# Side-chain swaps in a nanobody against an MPN domain-containing protein

A helical glutamate near the end of the target chain stood out at this site, offering its charged carboxylate alongside a patch of hydrophobic side chains. The target was an MPN domain-containing protein from Pseudomonadota, possibly a single domain of it, and the binder was a nanobody (VHH). Every structure and binding outcome here was computed, with no affinity measurement behind it.

Target sequence: MNLTLLDRAQLEAMVLEPSIVETEPLRCSESLATDILPPAADGRSVRLRHVLAAAHELLVRVASQAIQGRCLLGSPNLVKDFLKVHFAGAERETFVVLFLDAHLRVIAVEEMFTGTLTQTSVYPREVLKRALAHNAAHVICAHSHPSGDAQPSRADEHLTQSLKSALACIDVRLMDHLVVAGSACVSFAETGLL

Starting nanobody: EVQLVESGGGLVQPGGSLTLSCAASGFTSGFNFMAWYRQAPGKKRELVAGILRDGIAYYADSVKGRFTISRDNAKNSVYLQMNSLRAEDTAVYYCAAGRGWLSPYFNGSAYWGQGTLVTVSS

This is the structural model for those sequences.
């Protein structure tokens, strides 16, 4: 199930509704002394995974709402917090783009992907399309390293230069590229790679 | 080796004006991000105004319309013009600089001055 497609009420229901104990209907008069519950070998484990996944999606949305419309210079910790929540527990690389207006206010946040691949692949053309659709003036991109090593790879450096050059052609500034690995975060701008 | 030196703090009456200056030395490429922070007694340090190399500036809501940040890239200097000062503007003001907009929030990535005291009192 793709939880990003559920609305807030659906996610809240997954978290807040009491666990429904799976029982077969009682045949006869309602006996409250009967406490026979079928053992669900994965029932609690399945429910726990669904609750945690729904809670994670809600936290990502709360963090995203907290950065919407905010100027990055005034709220950089909120952006870092959003990225940490978004990439929490990531088992594969994912790529996120923050689109900003001319005053560095966050106007949209999107995850970029290739569609059919199991790995995240980023094409500058797709980022340009979305930047134009949002009428962005600036872009920050970020991705995860599930390995736990936040050091940018040579492929990351090549992608960053390609994005910077492509975005510049449409008068959009690449402000930074952030690599997130667990609690570690490395900035291309801070390390001089941008 | 990198040093940030603030100047221009002092005592001023409410409604008065003051200009803070901060000169950075020891960094050959210059700083993309320069900013002023302040810390009042009993409060957390907060961003007052920030400015990028190309002149994009941000102001805290509490100072918009009263304060103006500017920079001189050739001198690696940042300035804060403070007008219509109020008692609540009393704080130690710190200059910050770094390679990027996140420098103040990454451990060891930003350089900070020692602070200059601004006191607004009648």
């Amino acid at each position: 199930m793709n939880l990003t497609l559920l609305d807030r009420a659906q996610l809240e229901a997954m978290v807040l509704e009491p666990s429904i104990v799976e029982t077969e209907p009682l045949r006869c008069s309602e006996s409250l002394a009967t406490d026979i519950l079928p053992p669900a070998a994965d029932g609690r484990s399945v429910r726990l995974r669904h609750v945690l996944a729904a809670a994670h999606e809600l936290l990502v949305r709360v963090a995203s709402q907290a950065i919407q419309g905010r100027c990055l210079l005034g709220s950089p910790n909120l952006v870092k917090d959003f990225l940490k929540v978004h990439f929490a527990g990531a088992e594969r690389e994912t790529f996120v783009v923050l689109f900003l207006d001319a005053h560095l206010r966050v106007i949209a946040v999107e995850e970029m992907f290739t569609g059919t691949l199991t790995q995240t692949s980023v094409y500058p053309r797709e980022v340009l399309k979305r930047a134009l659709a949002h009428n962005a003036a600036h872009v920050i991109c970020a991705h995860s390293h599930p390995s736990g090593d936040a050091q940018p790879s040579r492929a990351d450096e090549h992608l960053t230069q390609s994005l910077k050059s492509a975005l510049a052609c449409i008068d959009v500034r690449l402000m930074d590229h952030l690599v997130v690995a667990g609690s570690a975060c490395v900035s291309f701008a801070e390390t001089g790679l941008l | 080796e990198v040093q940030l030196v603030e100047s221009g703090g002092g005592l001023v009456q409410p409604g008065g004006s003051l200009t803070l200056s901060c000169a950075a030395s020891g960094f050959t490429s210059g700083f993309n991000f320069m900013a002023w922070y302040r810390q009042a007694p009993g409060k957390k340090r907060e961003l007052v105004a920030g400015i990028l190399r190309d002149g994009i500036a941000y102001y805290a809501d509490s100072v918009k319309g009263r304060f103006t940040i500017s920079r001189d890239n050739a001198k690696n200097s940042v300035y804060l013009q403070m007008n219509s000062l109020r008692a609540e503007d009393t704080a130690v003001y710190y200059c910050a600089a770094g390679r990027g907009w996140l420098s103040p929030y990454f451990n060891g990535s930003a350089y900070w001055g020692q602070g200059t005291l601004v006191t607004v009192s009648s």

Numbering runs sequentially along each chain and follows no antibody scheme. Each mutant was made from, and compared with, the baseline, meaning the best design up to that point.

## Y58M

With Y58M in CDR2, computed binding went down. The binder's Tyr58 had rested against Cys71, Leu73 and Gly74 of a target loop. Methionine kept Cys71 and Leu73 but traded Gly74 for Leu104. Its flexible chain may have paid a cost for becoming ordered there without gaining much in return.

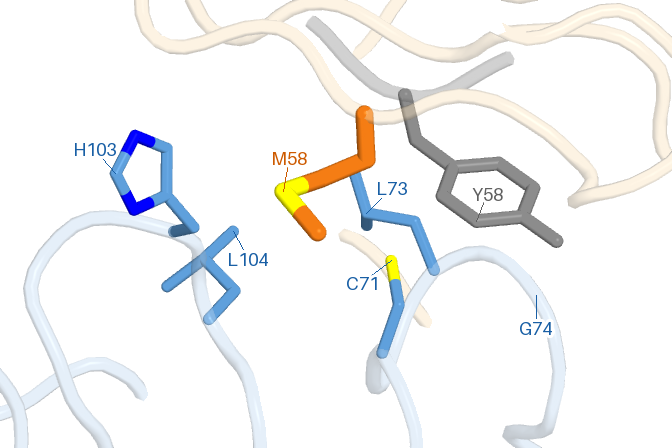
Y58M is shown with the old side chain in gray, the new one in orange, and target Cys71, Leu73, Gly74, His103 and Leu104 in blue. Throughout, dashed lines are the polar contacts of just the one model drawn; only those that persist from model to model count as bonds in the text.

## F33Y

The CDR1 swap F33Y was predicted to stabilize the complex and became the baseline. Both rings lay against target Leu73, a suitable hydrophobic partner. The added hydroxyl formed no evident new bond, so the contacts left the gain unexplained.

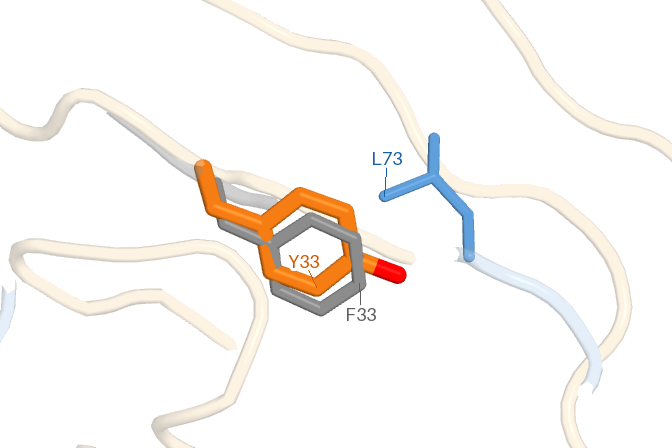
F33Y appears beside target Leu73.

## L102R

The L102R mutant, in CDR3, was predicted to bind far more weakly. Leu102 had nestled among target Pro76, Lys80, Leu178 and Glu190, with a backbone hydrogen bond to the glutamate. Arginine retained only Pro76, touching it and bonding to its backbone.

The nanobody shifted. Its Gly100 and Ser103 lost their backbone bonds to Glu190, and its Trp101 left target Pro76 and met Asp176. A long, charged side chain probably fitted poorly in this largely nonpolar space.

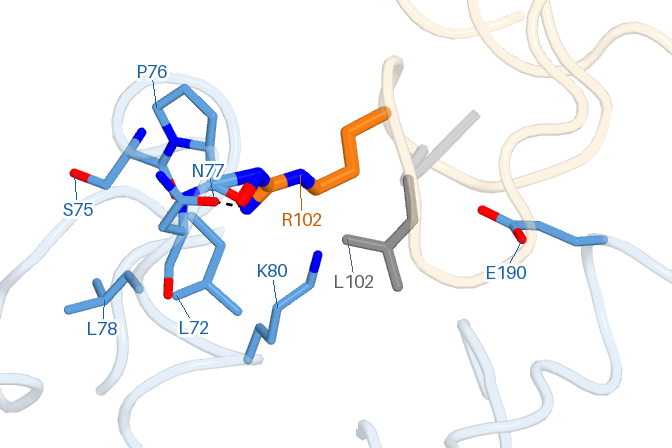
L102R is drawn with target residues including Pro76, Lys80 and Glu190.

## F106L

F106L in CDR3 was expected to enhance affinity and was carried forward with Tyr33. Phenylalanine had spread across target Lys80, Cys185, Ser187 and Glu190, whereas leucine touched just Glu190. This fairly polar surface may have accommodated a smaller neutral side chain more easily, although the reduced contact did not itself explain the gain.

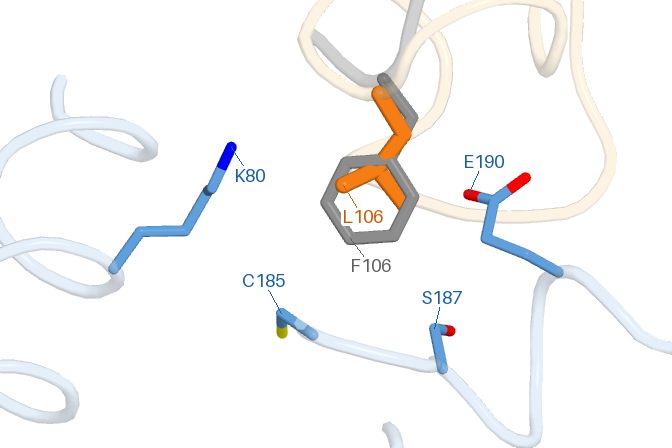
Target Lys80, Cys185, Ser187 and Glu190 accompany F106L.

## W101Q

Computed binding fell steeply with W101Q. This CDR3 tryptophan had sat against the target's hydrophobic Leu72, Pro76, Val79 and Ile140 while hydrogen-bonding to Asp176. Glutamine merely grazed Met175, Ala189 and Leu194 as the nanobody moved.

Binder Leu102 also came away from target Pro76, Lys80 and Leu178, though binder Tyr105 found Leu72. Glutamine can donate a hydrogen bond but lacks the broad indole face that likely anchored the loop.

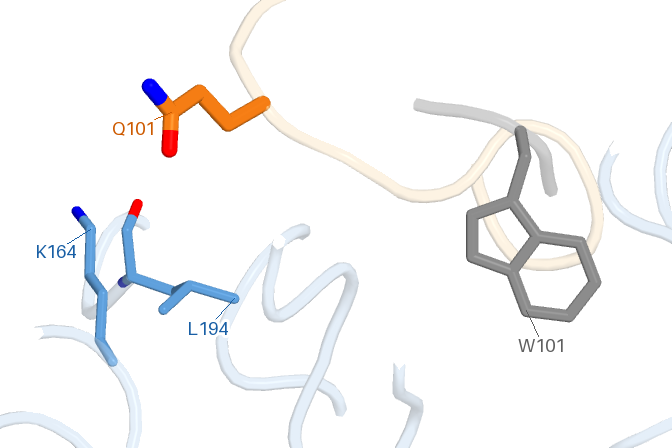
W101Q is shown with target Lys164 and Leu194, the old binder superimposed on the new placement.

## Y33P

Y33P was predicted to destabilize the complex greatly. Tyrosine had leaned on target Leu73, but proline made no lasting contact. In the binder's CDR3, Trp101 gained target Met175 while losing Pro76 and its bond to Asp176, and Leu102 lost target Lys80. Proline restricts the backbone and lacks an amide hydrogen, so it may have disturbed the structure supporting that loop.

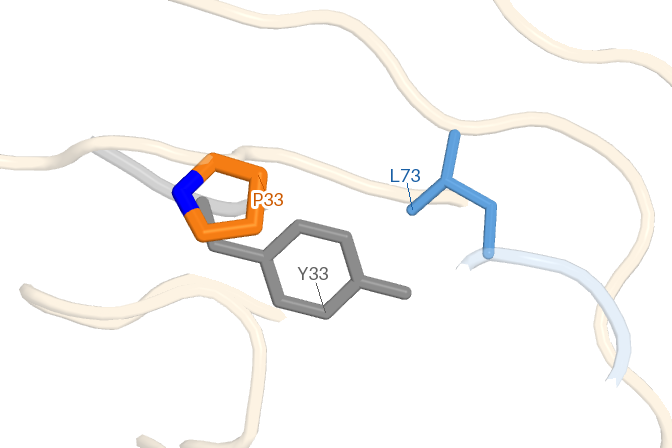
Y33P is pictured with target Leu73.

## G100W

The CDR3 swap G100W was expected to reduce affinity sharply. Glycine had offered a backbone hydrogen bond to target Glu190. Tryptophan kept it and pressed against Met175, Asp176, Ala189 and Glu190, while binder Arg99 gained a bond to the Glu190 backbone.

The neighboring Trp101, however, lost its hydrogen bond to target Asp176. Crowding, or the loss of glycine's backbone freedom, plausibly outweighed the added surface.

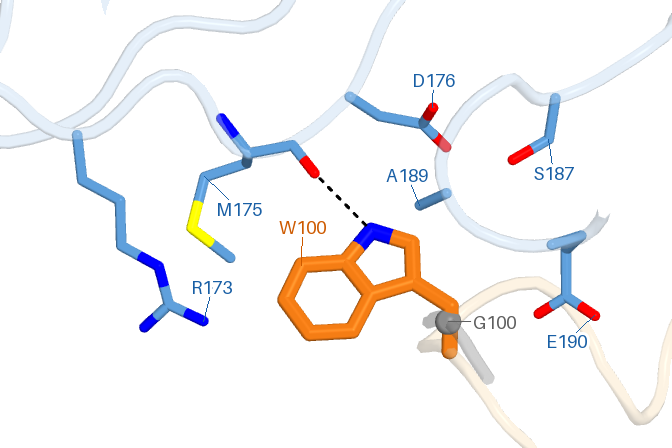
G100W appears with target residues including Met175, Asp176, Ala189 and Glu190.

## L102V

L102V sent computed binding down by a large margin. Leucine had reached target Pro76, Lys80 and Leu178, but the shorter valine reached only Pro76. Binder Gly100 and Ser103 lost their backbone bonds to Glu190, which bonded to binder Asn107, and Tyr105 parted from target Pro76. Taken with the arginine mutant, this suggested that the position needed leucine's reach and shape as well as its hydrophobicity.

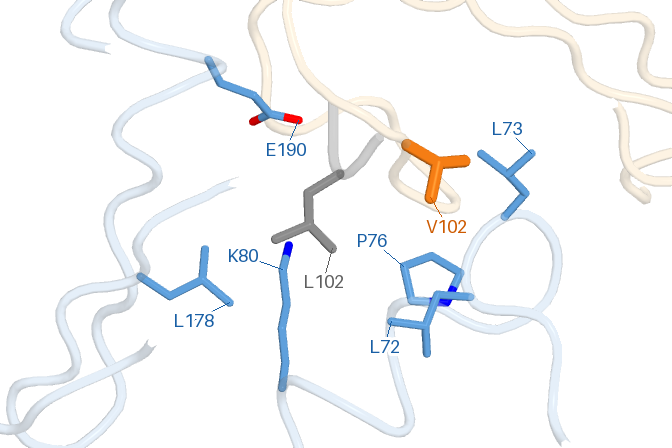
L102V is shown with target residues including Pro76, Lys80, Leu178 and Glu190.

## G100K

The G100K mutant was predicted to bind much more weakly. Glycine's backbone had bonded to target Glu190, but the lysine mutant could not be placed reliably on the target, leaving its contacts unknown. As with tryptophan, the loop may have had trouble accepting a large side chain here, even one opposite in charge to the glutamate.

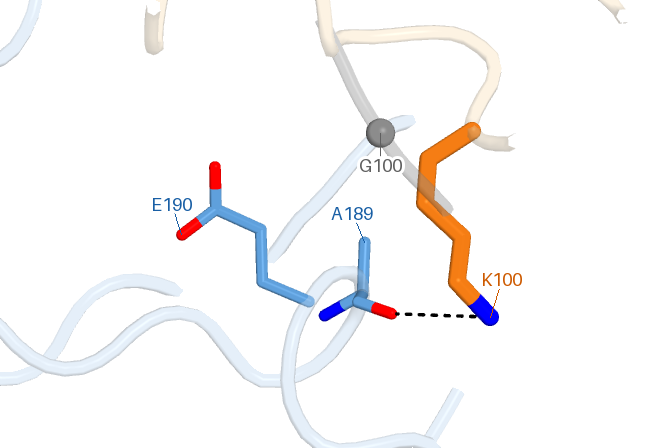
G100K is drawn with target Ala189 and Glu190.

## Y58G

Computed binding went up with Y58G, which joined Tyr33 and Leu106 in the baseline. Glycine only brushed target Cys71, Leu73 and Gly74, where the ring had rested. The binder's framework Leu47 now met target Gly74 and Pro76, and its Ile56 met His103. In exchange, binder Trp101 lost its bond to Asp176, Leu102 its contact with Pro76, and Tyr105 its backbone bond to Lys80.

Removing the side chain may have let the surrounding surface settle closer to the target, which the still bulky methionine would not have allowed.

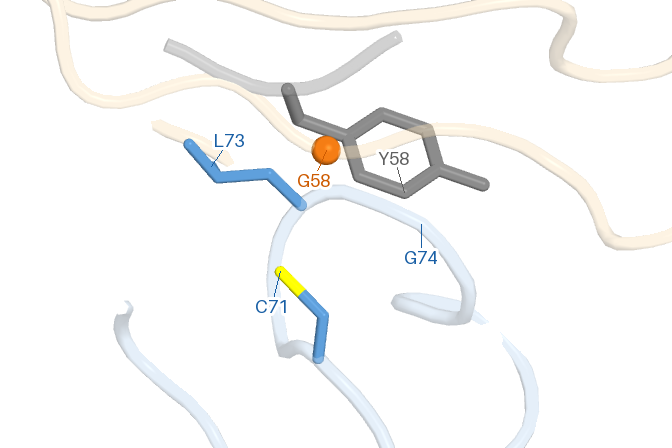
Y58G appears with target Cys71, Leu73 and Gly74.

## A57S

A57S in CDR2 left predicted affinity essentially unchanged, and alanine stayed. Both residues only skimmed target Cys71 and Leu73, so the added hydroxyl apparently had little to engage.

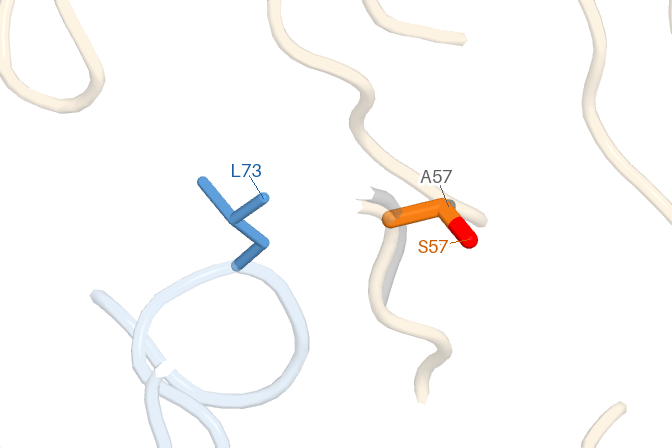
A57S is pictured beside target Leu73.

## G30S

Computed binding held level with G30S, which was not adopted. Neither glycine nor serine made a persistent target contact from this CDR1 position.

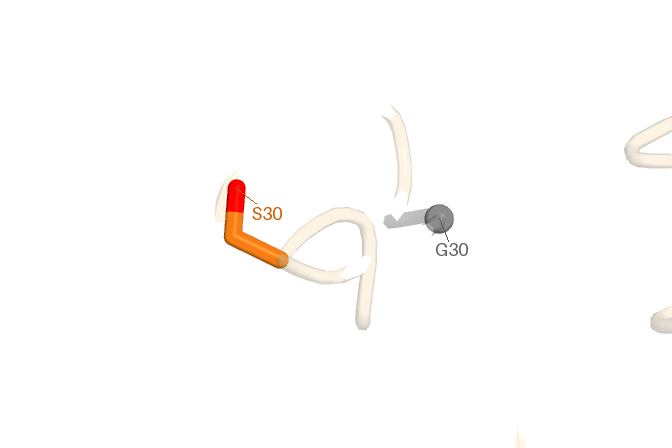
G30S is shown with the old binder superimposed on the new placement and no target residue near enough to draw.

## L106E

L106E was predicted to destabilize the complex. Leucine had lain against target Glu190, whereas glutamate contacted Lys80 and formed a salt bridge with it. Meanwhile binder Ser103 lost its backbone bond to Glu190, binder Asp61 lost its salt bridge to Arg70, and Trp101 exchanged target Pro76 for Met175. A negative charge near Glu190 may have cost more than the new ion pair returned.

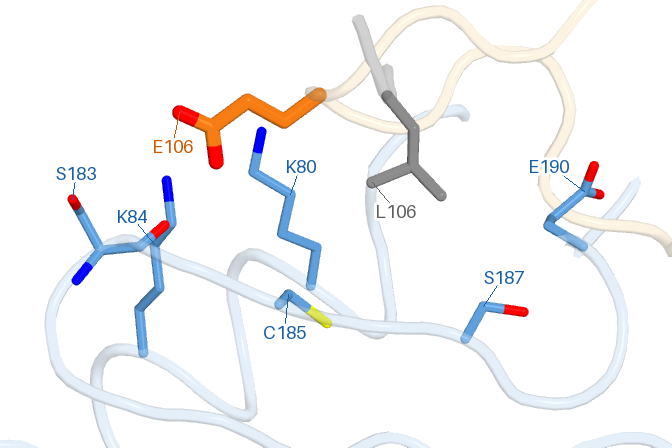
L106E is drawn with target residues including Lys80, Cys185, Ser187 and Glu190.

## Y105L

The CDR3 mutant Y105L was predicted to bind about as tightly as the baseline, so tyrosine remained. Both side chains covered target Pro76, Asn77 and Lys80. The hydrogen bond to Asn77 gave way to a backbone bond to Lys80, suggesting that coverage mattered more than the phenol group.

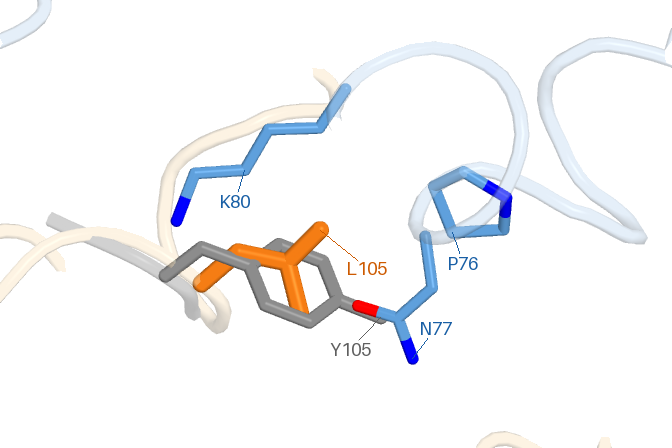
Target Pro76, Asn77 and Lys80 are shown with Y105L.

## Y33I

Y33I made no appreciable difference to computed binding and was not kept. Isoleucine scarcely reached target Leu73, tyrosine's partner. Binder Trp101 regained its contact and hydrogen bond with Asp176, Tyr105 traded packing against Lys80 for a backbone bond to it, and Ser103 lost its backbone bond to Glu190. These changes may have cancelled out. Tolerance of isoleucine also suggested that proline's penalty arose more from the backbone than from the missing ring.

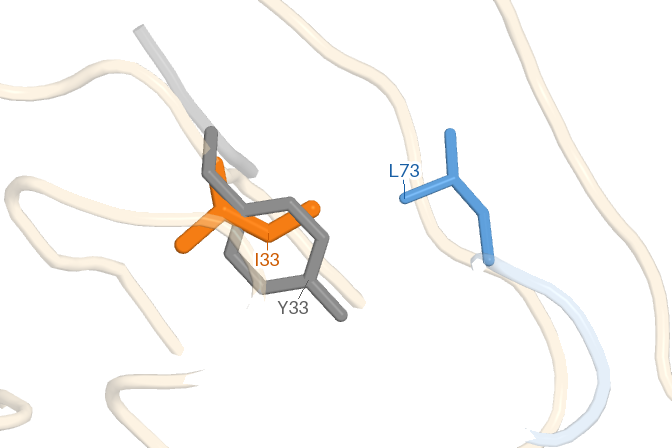
Y33I appears with target Leu73.

## The resulting design

The best design combined F33Y, Y58G and F106L. It was predicted to bind far more tightly than the starting nanobody, and its interface was modelled with confidence.

Final nanobody: EVQLVESGGGLVQPGGSLTLSCAASGFTSGFNYMAWYRQAPGKKRELVAGILRDGIAGYADSVKGRFTISRDNAKNSVYLQMNSLRAEDTAVYYCAAGRGWLSPYLNGSAYWGQGTLVTVSS

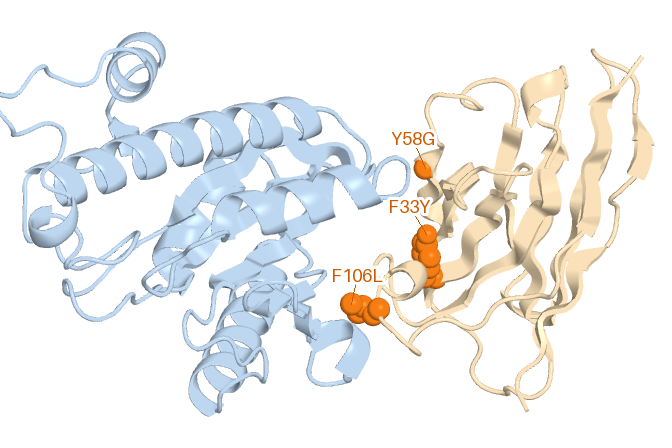
The whole final complex shows the target in pale blue and the binder in pale orange, with orange spheres marking F33Y, Y58G and F106L.

## What this target wants from a binder

The predictions favored an interface carried by CDR3. Binder Trp101 supplied a large aromatic face for target Leu72, Pro76, Val79 and Ile140, and Leu102 supplied the nonpolar reach to Leu178. On either side, Gly100 and Ser103 hydrogen-bonded to target Glu190.

Around that core, the models preferred leucine at binder position 106, tyrosine or isoleucine at 33, and tyrosine or leucine at 105. They favored glycine at 58, with binder Leu47, Leu52 and Ile56 covering the nearby target surface. Binder Asp54 and Asp61 formed salt bridges to target Arg173 and Arg70, respectively, though no swap tested their contribution.

The predictions weighed most heavily against bulk at binder position 100, glutamine at 101, a shorter or positively charged residue at 102, and proline at 33. Methionine at 58 and glutamate at 106 carried smaller computed penalties. Added contacts did not ensure tighter predicted binding, so each swap was best judged by its effect across the whole interface.